# Mutating a minibinder against a DUF4304 domain-containing protein

Target sequence: MSESRDKMIEALRRVVVPTLRDMRFTGSFPHFRRIRDIQIDLLTFQFNRWGGSFVTEVAFCEPTGWTDRLGRHVPPQQVRVHDITPKQRLRLGSHPPTQADHWFRFEPESDAVYDDAALETLSLLRSQAEDFWRTHKPTMVSDPSWPH

Starting binder sequence: DDEDVIYDVNGNRFVKYDLEENPDPYLSDYLSAEDEEDYKDRVKYYRDPKTGKDYLFYNKGGKLYYMEVP

This is the structural model for those sequences.
Amino acid sequence: MSESRDKMIEALRRVVVPTLRDMRFTGSFPHFRRIRDIQIDLLTFQFNRWGGSFVTEVAFCEPTGWTDRLGRHVPPQQVRVHDITPKQRLRLGSHPPTQADHWFRFEPESDAVYDDAALETLSLLRSQAEDFWRTHKPTMVSDPSWPH
Amino acid sequence: DDEDVIYDVNGNRFVKYDLEENPDPYLSDYLSAEDEEDYKDRVKYYRDPKTGKDYLFYNKGGKLYYMEVP
Repeated sequence: MSESRDKMIEALRRVVVPTLRDMRFTGSFPHFRRIRDIQIDLLTFQFNRWGGSFVTEVAFCEPTGWTDRLGRHVPPQQVRVHDITPKQRLRLGSHPPTQADHWFRFEPESDAVYDDAALETLSLLRSQAEDFWRTHKPTMVSDPSWPH
Repeated sequence: DDEDVIYDVNGNRFVKYDLEENPDPYLSDYLSAEDEEDYKDRVKYYRDPKTGKDYLFYNKGGKLYYMEVP
């Protein structure tokens, strides 16, 4: 594990995870879940294998968990973003359909780069992610009228 | 044991995926060794960024199986 990856994880744990806890998310880094009566909200940090960037991806599913294509049931306490069909997922910082992907970068290394990436993630968590979990629709750039 | 094919509940086929014969950089990146334990015995969705096609991958005991989502 690289030193810069560890610094980025430390920044996420310090800057973003406390807000996830305030929002009633449980779980442990990098997989978080908020189990509600009507649905489960999901968030995962996934780091680039070659370093320097990560994705924050969010999803949702029924409150009973997820049944996969092999008929296996994943209970609510174990469900993760990557269990969920892409139609119910969103990468934070993306703007579907024109920009469906977004990577939070922490290179080149500097004293501020880790906190900057964590603060960008936090801002999107409070806005784009909450809107997605509430509406089940990707946030459009200028007009949120798209139904799916 | 070492099945070449696994079937889903609707009879759709997961076929064995061989990273050595198909060294796709995007799939290798997405299916890194660091993530194998997190995805052991789980079905994971993967969207190929080059084609936009969705795939399901299943890690059974360290062997990868996949199918294209229609």

All structures and binding outcomes here are computed predictions; nothing has been measured.

## Trial 1: p.Val9Ala

Binder Val9, in a loop, shares a backbone hydrogen bond with target Arg69 and rests against target Leu70. With alanine, the design ranks worse than the starting binder, which remains the current lead. No reliable complex emerges; alanine may be too small to cover the leucine.

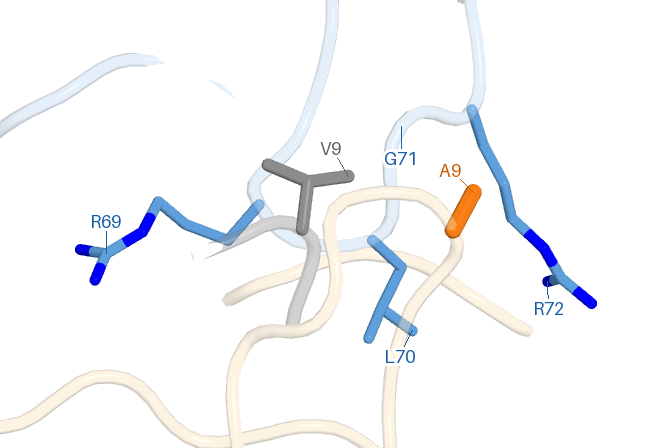
p.Val9Ala, overlaid on the earlier pose near target Arg69 and Leu70, with the old side chain gray, the new one orange and target residues blue. Only one of the repeated predictions is pictured each time, with dashes for its possible hydrogen bonds; the discussion ignores those that don't recur across predictions.

## Trial 2: p.Val43Ala and p.Leu56Gln

Binder Val43, on the first strand, contacts target Asp68 and Leu70; Leu56, on the second, contacts target Arg69. The pair ranks far worse, with no dependable placement. Shrinking one hydrophobic side chain and making another polar plausibly undermines packing against this target segment.

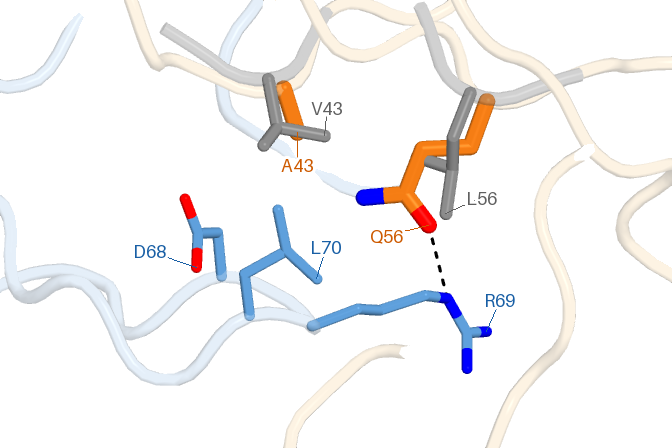
p.Val43Ala and p.Leu56Gln beside target Asp68, Arg69 and Leu70.

## Trial 3: p.Arg42Lys and p.Arg47Asn

Binder Arg42 forms a salt bridge with target Asp83, hydrogen-bonds to the target's Gln78 backbone and lies against its like-charged Arg80. Binder Arg47 grazes target Pro86. This variant ranks worse. Its docking is uncertain, so neither mutation can be singled out.

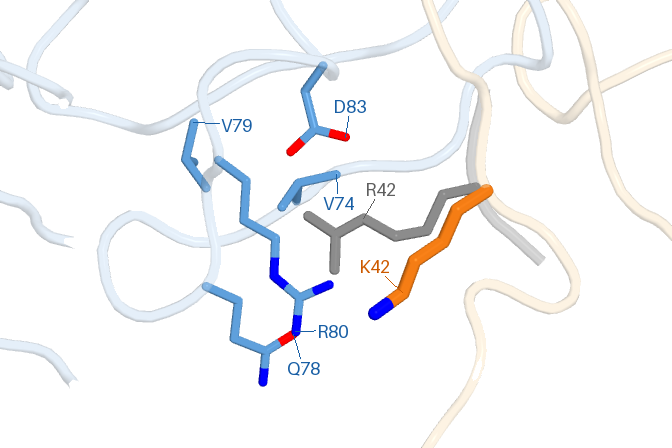
p.Arg42Lys, overlaid on the earlier pose near target Gln78, Arg80 and Asp83.

## Trial 4: p.Val9Ile and p.Phe14Tyr

Both binder loop residues meet target Leu70, Val9 closely and Phe14 faintly. The result ranks far worse and lacks a trustworthy pose. An added methyl or hydroxyl may fit poorly around the leucine.

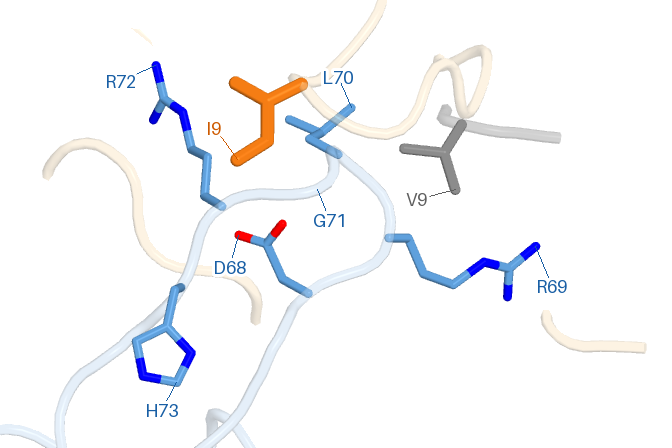
p.Val9Ile, overlaid on the earlier pose near target Arg69 and Leu70.

## Trial 5: p.Arg42Tyr and p.Asp54Ser

Binder Arg42 bridges to target Asp83, while Asp54, on the second strand, leans on target Pro86. Together the mutations rank far worse, again without a credible complex. Tyrosine cannot form the salt bridge and serine offers the proline less surface, but the cause is unresolved.

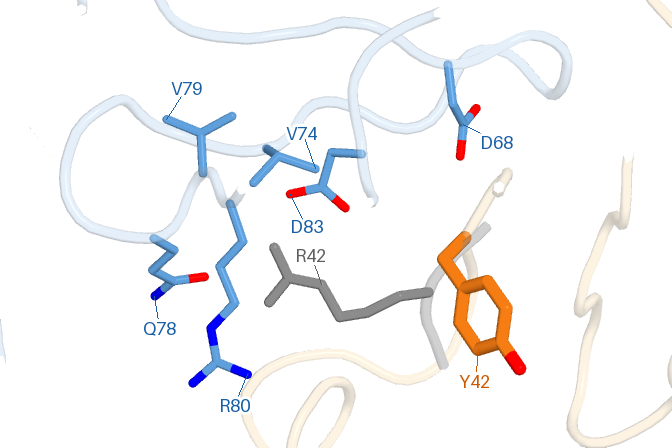
p.Arg42Tyr near target Gln78, Arg80 and Asp83.

## Trial 6: p.Tyr46His

Binder Tyr46, on the first strand, has no persistent target contact. The histidine variant ranks far better and becomes the current lead. His46 also stays clear of the target, although binder Tyr39 now meets target His31. Direct contacts do not explain the gain; the smaller ring may let the binder settle differently.

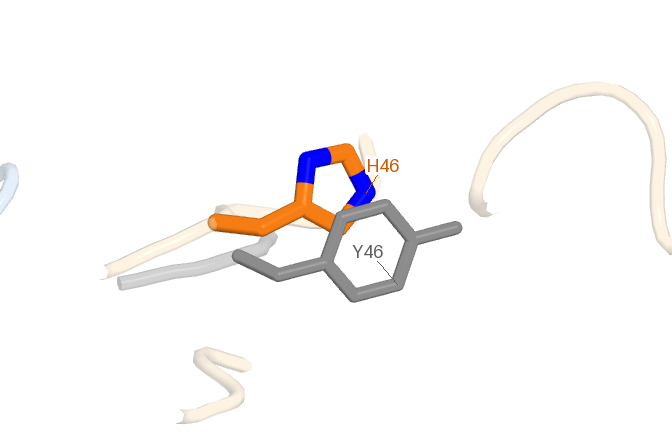
p.Tyr46His, with no target residue close enough to draw.

## Trial 7: p.Glu34Asp and p.Lys44Asn

Binder Glu34, in the second helix, forms a salt bridge with target Arg5; Lys44 lies against target His82. The combination ranks worse. Asn44 keeps its contact, but Asp34 loses Arg5, perhaps for lack of reach. The binder repositions, with its Asp29 taking over the salt bridge.

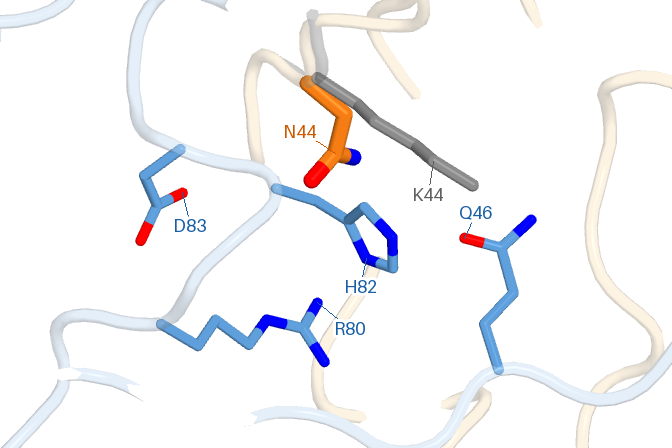
p.Lys44Asn near target Gln46 and His82.

## Trial 8: p.Asp38Glu and p.Tyr58Val

Binder Asp38, in the second helix, bonds to target His31 and Arg80; Tyr58, on the second strand, covers target Leu70. This design ranks far worse. Glu38 retains the Arg80 salt bridge but neither hydrogen bond, and Val58 loses the leucine. The binder moves, breaking bonds from its Asp8 and Val9 to target Arg69. Side-chain length may matter at both sites.

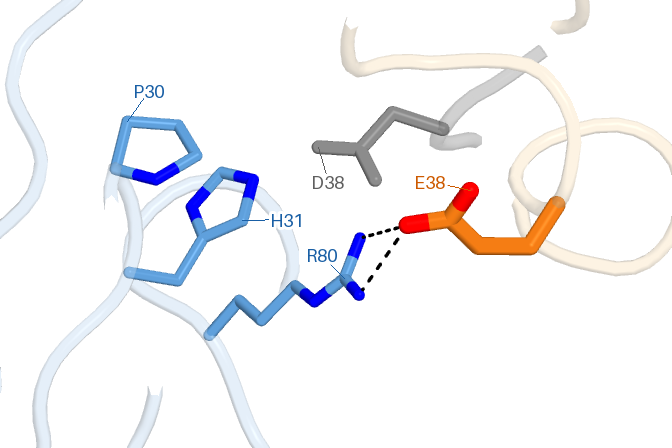
p.Asp38Glu near target Pro30, His31 and Arg80.

## Trial 9: p.Lys44Gln and p.Asp48Asn

On the binder's first strand, Lys44 touches target His82 and Asp48 has no lasting partner. The pair ranks better and is carried forward. Gln44 keeps His82, which binder His46 now also reaches, while Asn48 remains unengaged. Binder Tyr30 gains a backbone hydrogen bond to target Gln46. Neutral amides may help the strand settle, though neither is tested alone.

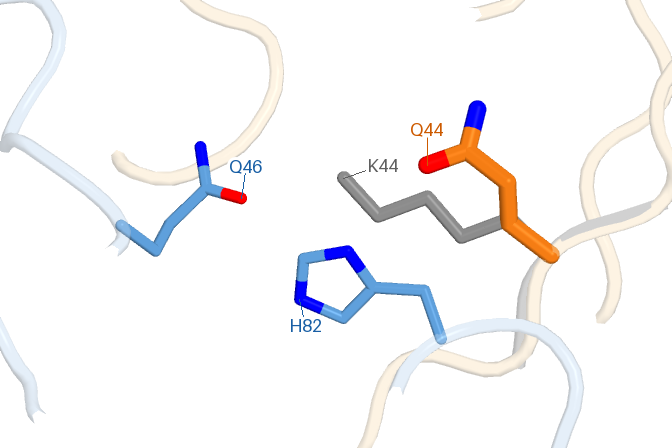
p.Lys44Gln beside target Gln46 and His82.

## Trial 10: p.Ile6Leu and p.Asn10Asp

Binder loop residues Ile6 and Asn10 only brush target Leu70 and Arg69, respectively. The variant ranks worse than the current lead. Leu6 sits more firmly against Leu70 and Asp10 remains marginal, so the contacts leave the decline unexplained.

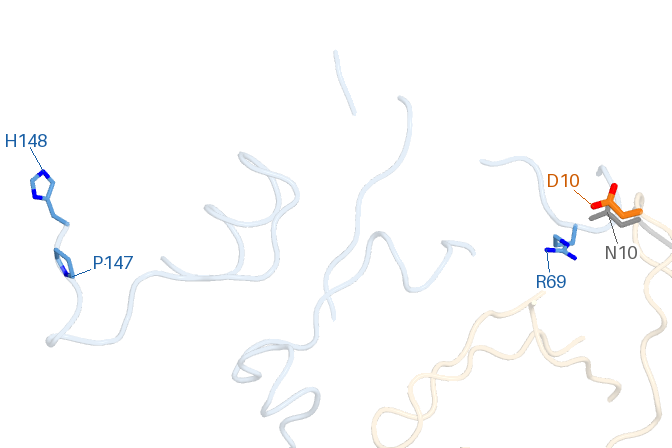
p.Asn10Asp near target Arg69, Pro147 and His148.

## Trial 11: p.Asp8Glu and p.Tyr58Gln

Binder Asp8 forms a salt bridge with target Arg69, and Tyr58 rests on target Leu70. These mutations rank far worse. Glu8 disengages, Gln58 scarcely reaches the leucine, and binder Val9 loses its backbone bond to Arg69. The site seems to prefer a short acid and a broad ring, though their contributions are inseparable.

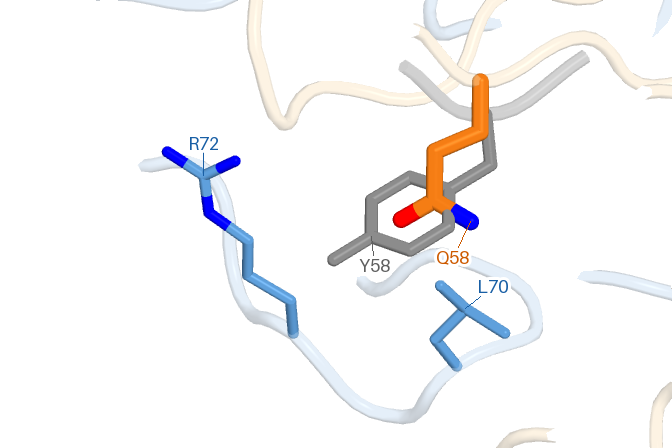
p.Tyr58Gln near target Leu70 and Arg72.

## Trial 12: p.Arg42Gln and p.Tyr45His

Binder Arg42 bonds to target Gln78 and Asp83. Binder Tyr45 spans target Ile84, Thr85 and Pro86, with backbone bonds to target His82 and Arg89. The outcome ranks far worse. Gln42 trades its bonds for one to target Arg80; His45 keeps its backbone bonds but loses Ile84 and Thr85. Binder Asp8 and Val9 also lose their bonds to target Arg69. Reduced coverage by the smaller ring may contribute.

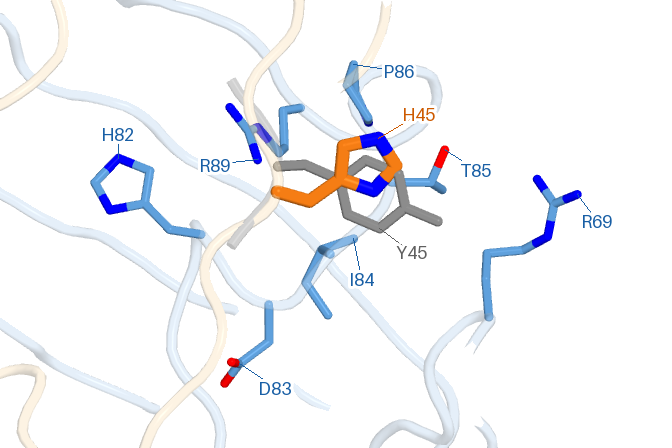
p.Tyr45His alongside target His82 through Pro86 and Arg89.

## Trial 13: p.Asp29Ala and p.Arg42Lys

Binder Asp29, in the first helix, touches target Asn48, Trp50 and Trp103 and shares a backbone bond with target Arg49. Binder Arg42 engages target Gln78, Arg80 and Asp83. This pair ranks better and becomes the current lead. Ala29 retains Arg49 and Trp103, Lys42 retains only Arg80, and binder Phe14 gains target Leu70. Removing a charge beside tryptophans may help, but the credit cannot be divided. Evidently the Asp83 salt bridge is dispensable here.

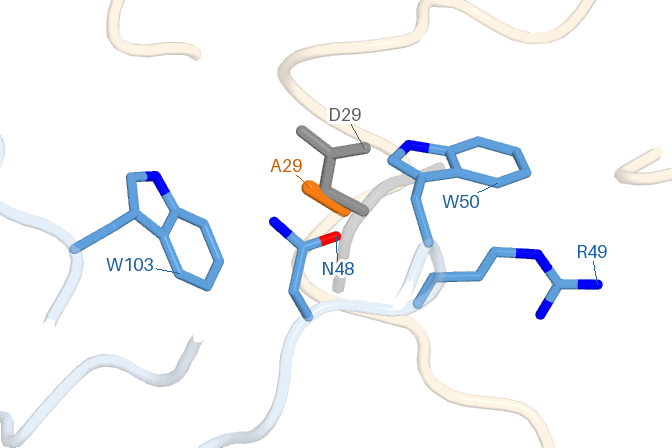
p.Asp29Ala among target Asn48, Arg49, Trp50 and Trp103.

## Trial 14: p.Asn10Asp

Binder Asn10 lightly touches target Arg69. Alone, the aspartate ranks worse. It forms a salt bridge with Arg69, but binder Phe14 loses target Leu70. An exposed ion pair may not compensate for that hydrophobic contact.

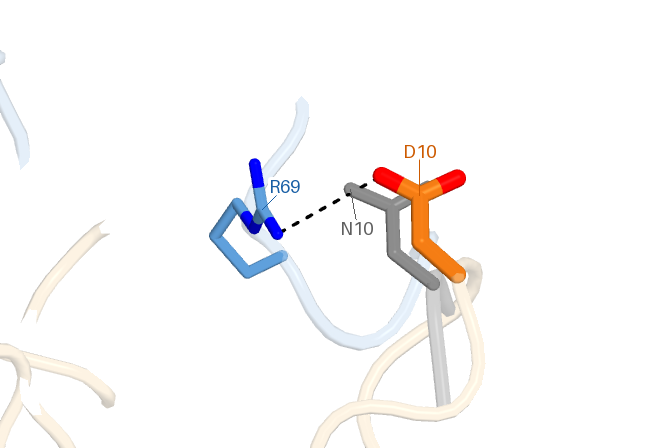
p.Asn10Asp beside target Arg69.

## Trial 15: p.Asn10Asp and p.Tyr30Lys

Binder Asn10 skims target Arg69. Binder Tyr30, in the first helix, nestles among target Gln46, Val55, Arg91 and Trp103, hydrogen-bonding to Gln46, Arg91 and Asp101. The design ranks far worse. Asp10 stays peripheral and Lys30 holds none of these contacts. The drop exceeds that of p.Asn10Asp alone, suggesting that this pocket needs the ring and hydroxyl.

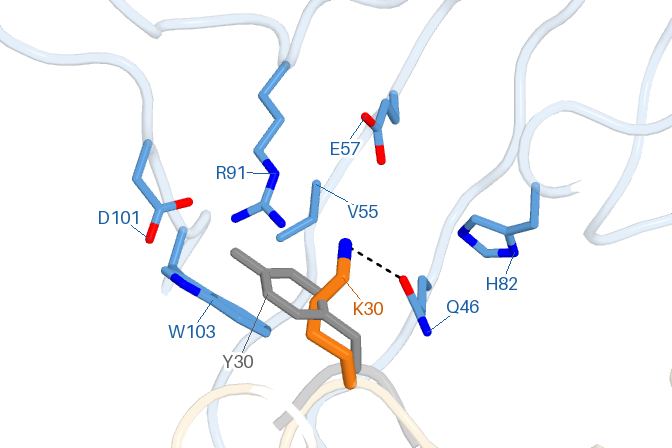
p.Tyr30Lys near target Gln46, Val55, Arg91, Asp101 and Trp103.

## Trial 16: p.Asn10Asp and p.Glu34Ser

Binder Asn10 borders target Arg69; Glu34 contacts target Met1 and forms a salt bridge with target Arg5. The pair ranks worse. Asp10 bridges to Arg69, Ser34 hardly reaches Arg5, and binder Phe14 again loses target Leu70. Since p.Asn10Asp alone also ranks worse, serine's cost is unclear.

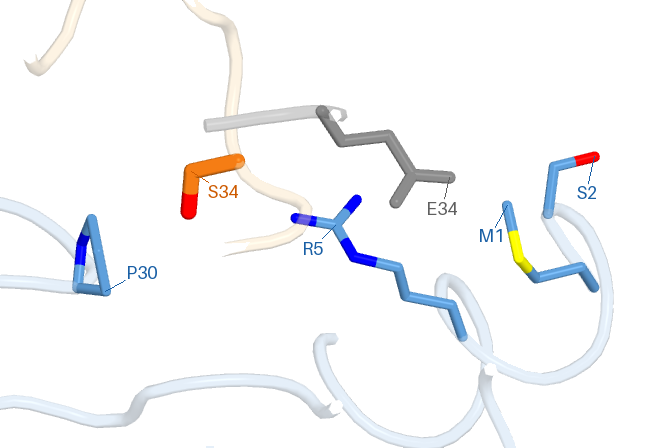
p.Glu34Ser near target Met1 and Arg5.

## The final design

The best design comes from trial 13 and carries p.Asp29Ala, p.Arg42Lys, p.Lys44Gln, p.Tyr46His and p.Asp48Asn. It ranks far better than the start, with a confidently predicted interface.

Final sequence: DDEDVIYDVNGNRFVKYDLEENPDPYLSAYLSAEDEEDYKDKVQYHRNPKTGKDYLFYNKGGKLYYMEVP

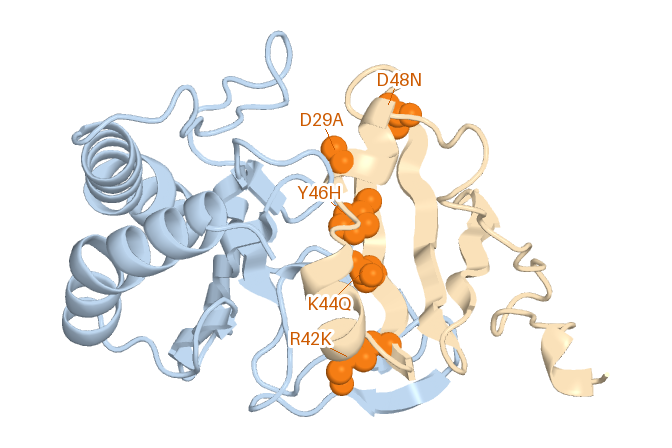
The final complex, with the target pale blue, the binder pale orange and changed side chains as orange spheres.

## What this target wants

The predictions favor tyrosine at binder position 30, filling the pocket by target Val55, Arg91 and Trp103, and at 45, along target Ile84 through Pro86. They favor hydrophobic cover for target Arg69 and Leu70 from binder Val9, Phe14, Val43, Leu56 and Tyr58. Binder Asp8, Glu34 and Asp38 supply acids of suitable reach for target Arg69, Arg5 and Arg80, respectively.

Histidine is favored at binder position 46. Ala29 with Lys42, and Gln44 with Asn48, are supported only as pairs.

The predictions disfavor alanine at binder position 9 and aspartate at 10, even when the latter adds a salt bridge. Designs that replace the tyrosines at 30, 45 or 58, or resize the three acids, also rank worse, though always with a second mutation present.